The target was a predicted endonuclease containing a URI domain, from the FCB group.

Target sequence: MESSYVYILTNKLHTVLYVGVTTSLSRRMKEHAAGQSAFTRRYNVHKLIYAEEYRDVRDAIAREKQIKSWSRKRKIGLIDSQNSLWKDLSDGFV

Starting minibinder sequence: MEKVYTLLLSQSLIDEIESLSREEKAEVFDVLEDFLDELQDYETEDEVIEAVAARTGHPEEMKKYLRAFVEFLIKAQENPDGDDIHEYTFRIN

Structure prediction before any mutation:
Amino acid sequence: MESSYVYILTNKLHTVLYVGVTTSLSRRMKEHAAGQSAFTRRYNVHKLIYAEEYRDVRDAIAREKQIKSWSRKRKIGLIDSQNSLWKDLSDGFV
Amino acid sequence: MEKVYTLLLSQSLIDEIESLSREEKAEVFDVLEDFLDELQDYETEDEVIEAVAARTGHPEEMKKYLRAFVEFLIKAQENPDGDDIHEYTFRIN
Repeated sequence: MESSYVYILTNKLHTVLYVGVTTSLSRRMKEHAAGQSAFTRRYNVHKLIYAEEYRDVRDAIAREKQIKSWSRKRKIGLIDSQNSLWKDLSDGFV
Repeated sequence: MEKVYTLLLSQSLIDEIESLSREEKAEVFDVLEDFLDELQDYETEDEVIEAVAARTGHPEEMKKYLRAFVEFLIKAQENPDGDDIHEYTFRIN
């Protein structure tokens, strides 16, 4: 089974957070950078700041829904726990 | 328990929010955060505005703040180095 990822994107100002799930993080990042989603295009939400790996896509989907249900503060807390400098992580995925 | 809000806002939106009671401020901030959380789930900002405002007891008033916030977000995205982008923190018990 190929891995699945739950991920969080943000924009330059860190005002908008996008929570997604994918089986190909590198392809999905290229799609977001190319503006193929209306949401990420309008707000330029391209910076990958968080990712979690799952073996079962159903677990990733459940986690994505859970994170989406969180307050903004709680999402920021998760990001800060793993990526306190909010560095763009996309270079770590090919 | 204490709740803390931190958002980027325009000065005009800060000025409007500063005139509110603490409880009214908390309601506005909850609405703005809900908008940001749910924006990705809809095709348009207007859909998110309607959905979030409808859950409040003051839907027409909350839509006013939400529309002003959307206008701010768009302007800030177009000019992220602009001088009308202010970090605002509000604390409430």

All structures here were computed, so every effect on binding is a prediction and not a measurement.

The first mutant, Gln40→Met in helix 2 of the binder, was disfavored by the calculation. The glutamine had rested against the target's Tyr18, Phe39 and Lys68 and hydrogen-bonded to the backbone of its Val19. Methionine lacks the amide for that bond, which may explain why the complex could not be modeled reliably. The starting design remained the parent, the best design so far and the basis for the next mutant.

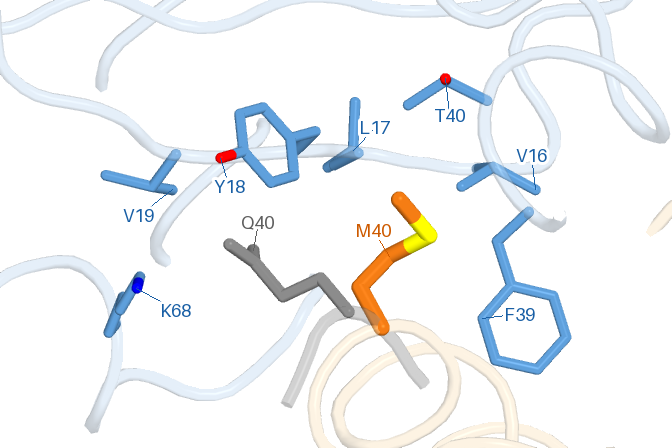
Gln40→Met, with the old side chain in gray, the new one in orange, and target residues including Tyr18, Val19 and Phe39 in blue. The close-ups each come from a single predicted structure, whose polar contacts are dashed; the description keeps to bonds found in a majority of the models.

Leu39→Glu, one position earlier, made the design far less likely to bind, by the model. The leucine had lain against the target's Phe39 and Tyr43, whereas the mutant had no dependable placement. A carboxylate is probably costly to strip of water beside these aromatic rings.

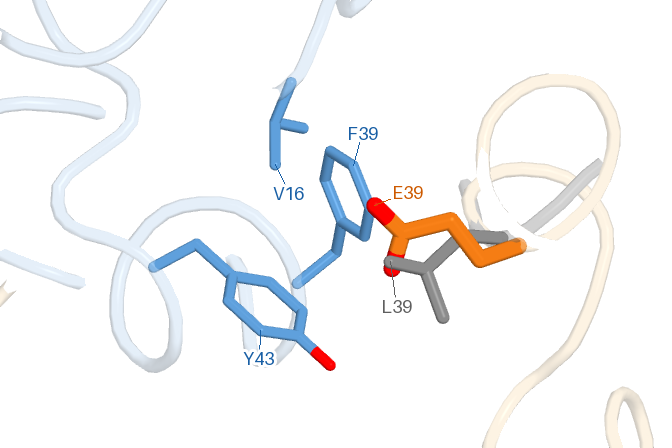
Leu39→Glu beside target Val16, Phe39 and Tyr43.

The calculation was essentially indifferent to Thr6→Val in the binder's first strand. Neither side chain kept a steady hold on the target, so exchanging a hydroxyl for a methyl presumably mattered little. The parent kept its threonine.

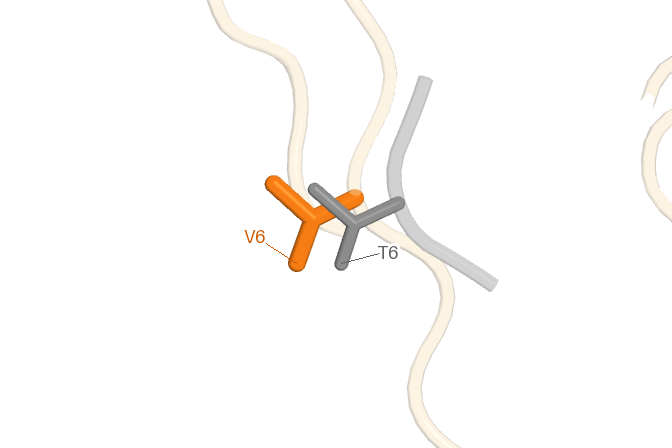
Thr6→Val, with no target residue near enough to draw.

In helix 4, Ile74→Asn left predicted binding about where it was. Isoleucine had made no consistent contact, and asparagine only grazed the target's Arg42 and Tyr43, suggesting a position at the fringe of the interface. The replacement was not retained.

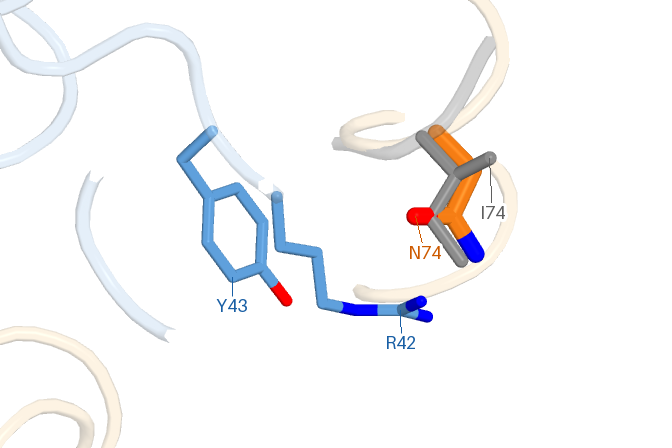
Ile74→Asn near target Arg42 and Tyr43.

Leu36→Glu in helix 2 was strongly disfavored by the calculation. The leucine had leaned on the target's Arg72, and with glutamate the binding arrangement became uncertain. An acid might seem a natural partner for arginine, but arginine also offers a hydrocarbon stem and a flat face for packing, which leucine probably used.

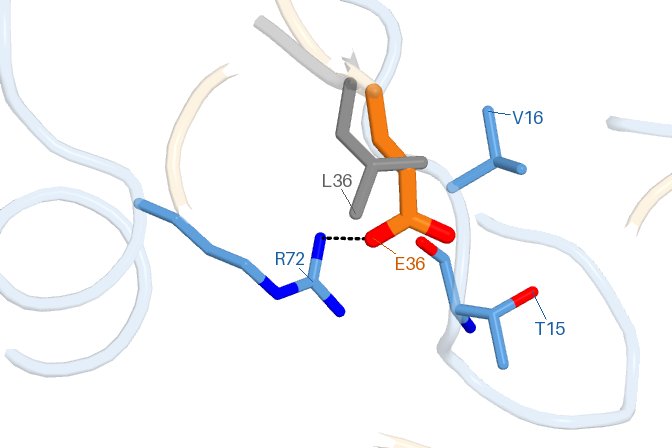
Leu36→Glu with target Thr15, Val16 and Arg72.

With Glu45→Asp in helix 3, the design was more likely to bind, by the model, and became the new parent. Aspartate preserved the salt bridge to target Arg42 and both the hydrogen bond and packing with target Tyr43, though it no longer packed against Arg42. Meanwhile, binder Leu39 reached target Val16, and the backbone of binder Glu43 hydrogen-bonded to target Arg42. The shorter acid may have let the surfaces settle closer.

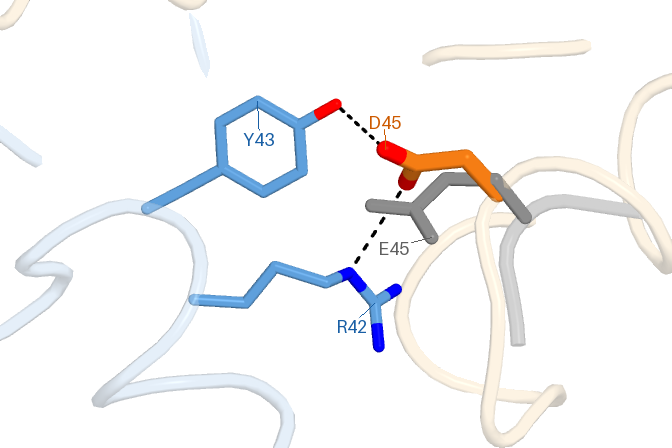
Glu45→Asp beside target Arg42 and Tyr43.

Asp37→Asn in helix 2 was strongly favored by the calculation. Aspartate had formed a salt bridge with target Lys75. Asparagine hydrogen-bonded to that lysine and to the backbone of target Trp70 and Arg72, while nestling against Ser71 and Arg72. An amide can donate hydrogen bonds as well as accept them, which plausibly suited this stretch of backbone. Binder Glu33 also gained a salt bridge to target Arg72, although binder Gln40 and Asp41 let go of target Lys68. The parent now carried Asp37→Asn + Glu45→Asp.

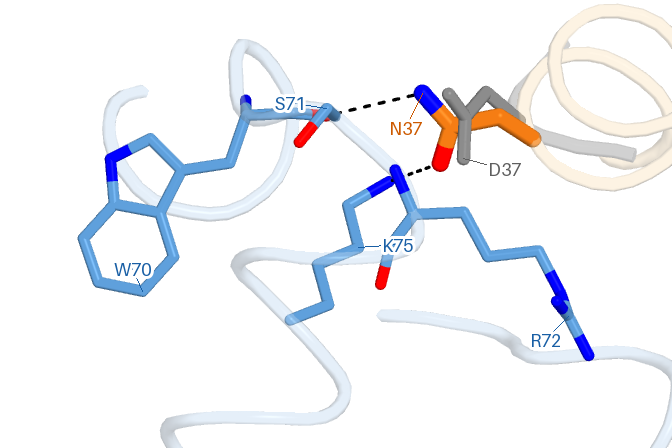
Asp37→Asn among target Trp70, Ser71, Arg72 and Lys75.

The Leu36→Met mutant was far less likely to bind than this new parent, by the model. Methionine still met the target's Arg72 and even added its Thr15, so the contacts alone did not explain the drop. Leucine's branched, less flexible shape may have fitted better.

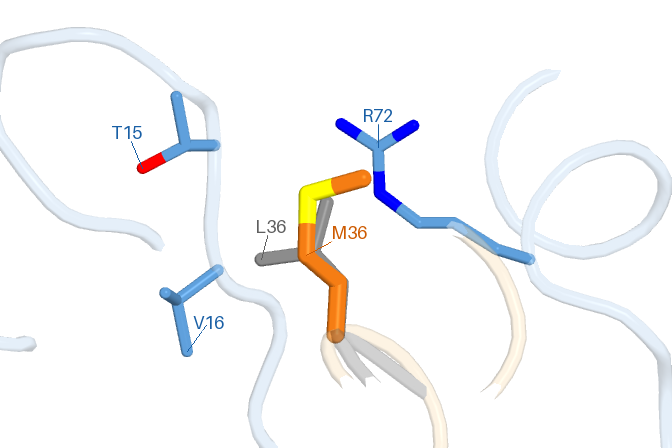
Leu36→Met beside target Thr15, Val16 and Arg72.

Ala76→Gly in helix 4 was disfavored in the prediction. Both residues merely brushed target Leu13. Elsewhere, the salt bridge from binder Glu33 to target Arg72 disappeared, while that from binder Asp41 to target Lys68 returned. Glycine tends to loosen helices, so the cost may have arisen within the binder.

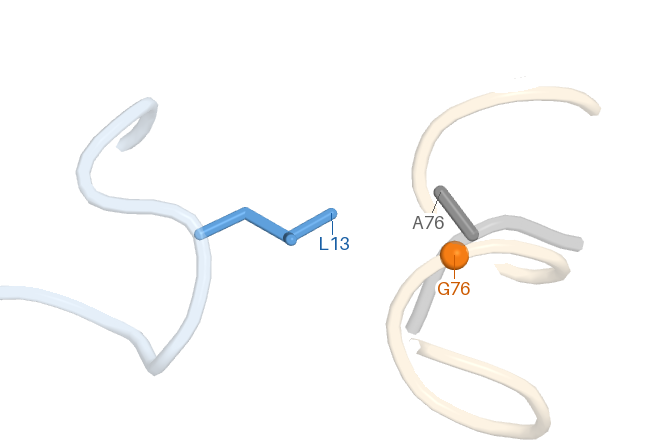
Ala76→Gly near target Leu13.

Back in helix 2, Gln40→Trp was heavily disfavored by the calculation. Tryptophan still lay against target Tyr18 and Phe39 but lost the hydrogen bond to the Val19 backbone. The Glu33 salt bridge also broke, binder Leu8 left target Leu13, and binder Asn37 left target Ser71. The large ring may have pushed the binder out of position.

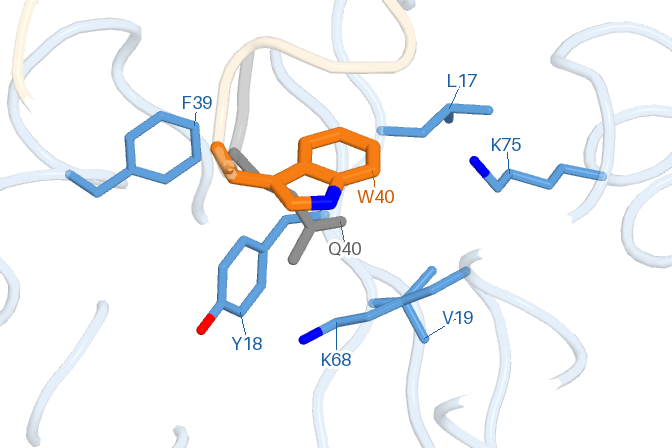
Gln40→Trp among target Tyr18, Val19 and Phe39.

Asp81→His, in a binder loop, made no appreciable difference to the calculation and was not carried forward. Either side chain only skimmed target Lys12, suggesting that the negative charge had contributed little there.

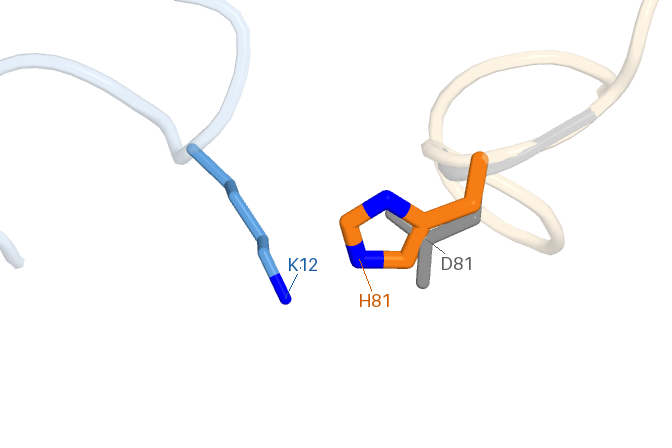
Asp81→His near target Lys12.

The Leu39→Met mutant was about as likely to bind as the parent, by the model. Methionine covered the same target residues, Val16, Phe39 and Tyr43, so this patch apparently accepted another nonpolar side chain of similar size. Binder Gln40 and Asp41 regained target Lys68 without a net benefit, and leucine stayed.

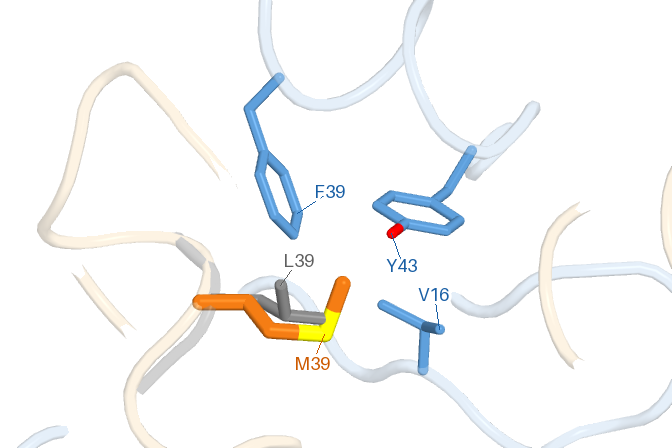
Leu39→Met with target Val16, Phe39 and Tyr43.

Phe35→Val in helix 2 lowered the modeled likelihood of binding. The ring had made only glancing contact with target Tyr43, and valine made no lasting contact. Binder Asp45 also lost its packing against that tyrosine, and binder Glu33 its salt bridge. The bulky phenylalanine may have braced the residues that formed the interface.

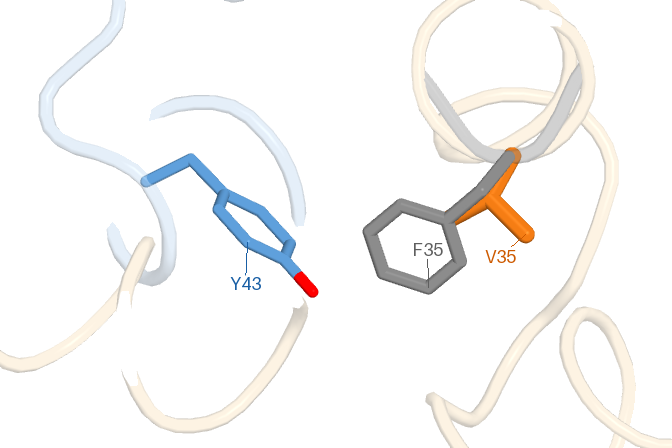
Phe35→Val near target Tyr43.

In the same helix, Glu33→Ser was disfavored by the calculation. Glutamate had formed a salt bridge with target Arg72, which the short, neutral serine scarcely reached. No other contact changed, suggesting that the charge pair itself was useful.

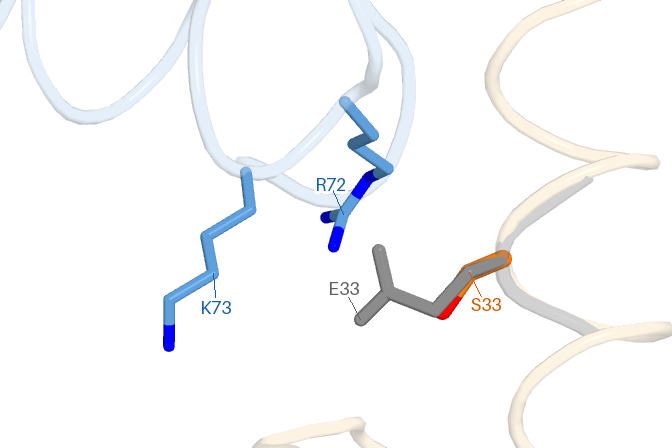
Glu33→Ser beside target Arg72 and Lys73.

With Leu36→Asn, binding became far less likely in the model. Asparagine failed to replace leucine's packing against target Arg72. Binder Asn37 also stopped resting on target Ser71 and Arg72, and the Glu33 salt bridge vanished, losses that renewed contacts with target Lys68 did not offset. Leucine may have held the arginine in place for its neighbors.

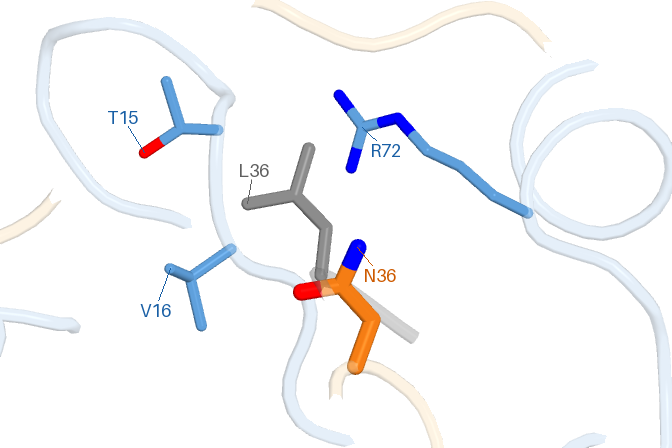
Leu36→Asn with target Thr15, Val16 and Arg72.

Leu39→Lys was sharply disfavored by the calculation. Of leucine's three target partners, lysine kept Phe39 and lost Val16 and Tyr43. Binder Gln77 gained a hydrogen bond to target Asn11 and binder Asp41 paired with target Lys68, while the Glu33 salt bridge was lost. Together with the glutamate result, this suggested that the patch tolerated neither charge.

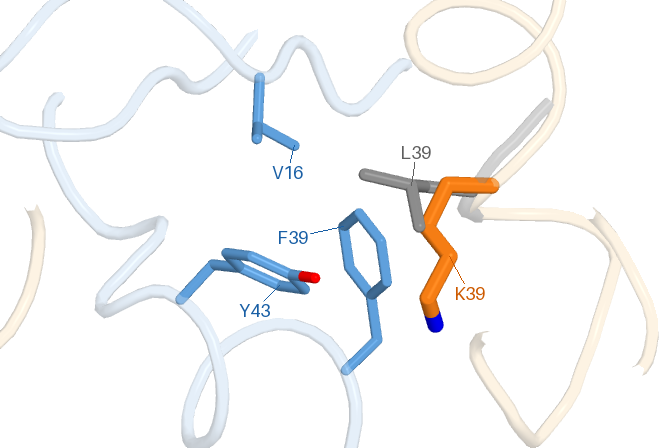
Leu39→Lys beside target Val16, Phe39 and Tyr43.

Gln40→Val left the design less likely to bind, by the model. Valine maintained the packing with target Tyr18 and Phe39 but could not hydrogen-bond to the Val19 backbone. Binder Leu36 picked up target Thr15, while binder Asn37 slipped from target Ser71 and the Glu33 salt bridge opened. All three replacements of Gln40 lacked its amide, a likely shared cause of their results.

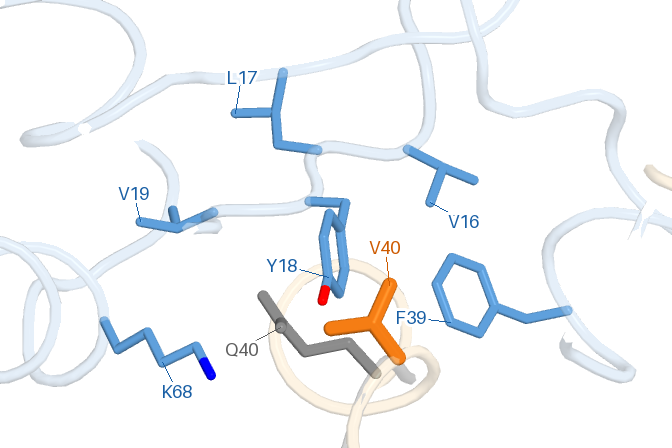
Gln40→Val among target Tyr18, Val19 and Phe39.

Thr6→Asp in the first strand was neither favored nor disfavored by the calculation. In this parent, threonine lay just within reach of target Arg72, as did aspartate, apparently too loosely for the added charge to help. Threonine was kept.

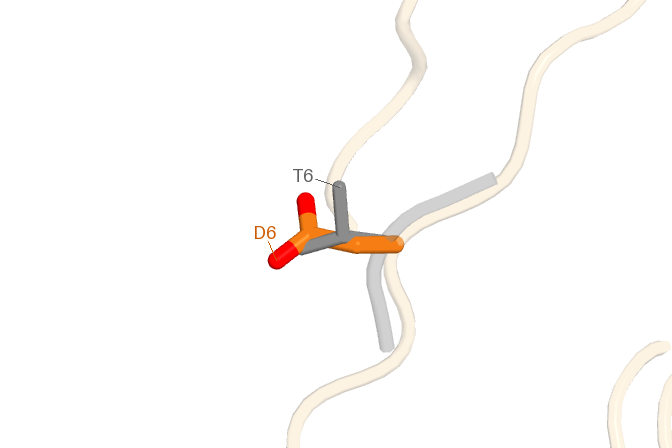
Thr6→Asp, with no target residue close enough to show.

The best design overall was Asp37→Asn + Glu45→Asp. By the model, it was far more likely to bind than the starting design, and its interface was predicted with confidence.

Final minibinder sequence: MEKVYTLLLSQSLIDEIESLSREEKAEVFDVLEDFLNELQDYETDDEVIEAVAARTGHPEEMKKYLRAFVEFLIKAQENPDGDDIHEYTFRIN

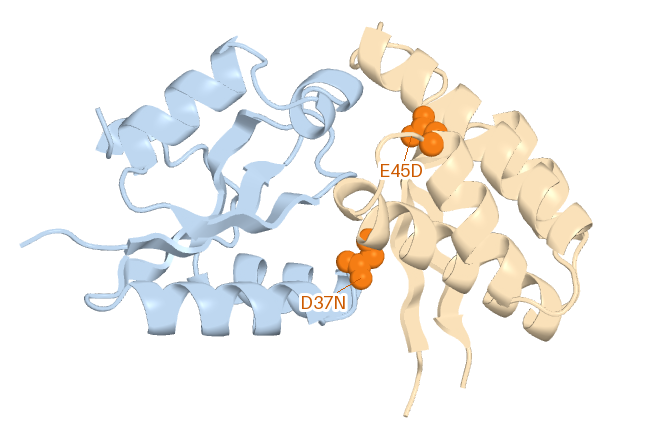
The final complex, with the target in pale blue, the binder in pale orange, and the side chains from Asp37→Asn + Glu45→Asp as orange spheres.

Against this target, the predictions favored an interface carried mainly by binder helix 2. Around target Arg72, they preferred an acid at binder position 33 for the salt bridge, leucine at 36 for packing, and asparagine at 37 for backbone hydrogen bonds. Position 39 called for a nonpolar side chain, leucine or methionine, over target Val16, Phe39 and Tyr43, and position 40 for glutamine to reach the backbone of target Val19. In helix 3, the shorter acid, aspartate, at 45 better suited target Arg42 and Tyr43.

The calculations argued against either charge at binder position 39, giving up the amide at 40, replacing Leu36 even with methionine, and shrinking Phe35 or Ala76 despite their marginal contact with the target. The replacements tried at the binder's peripheral positions 6, 74 and 81 made little predicted difference.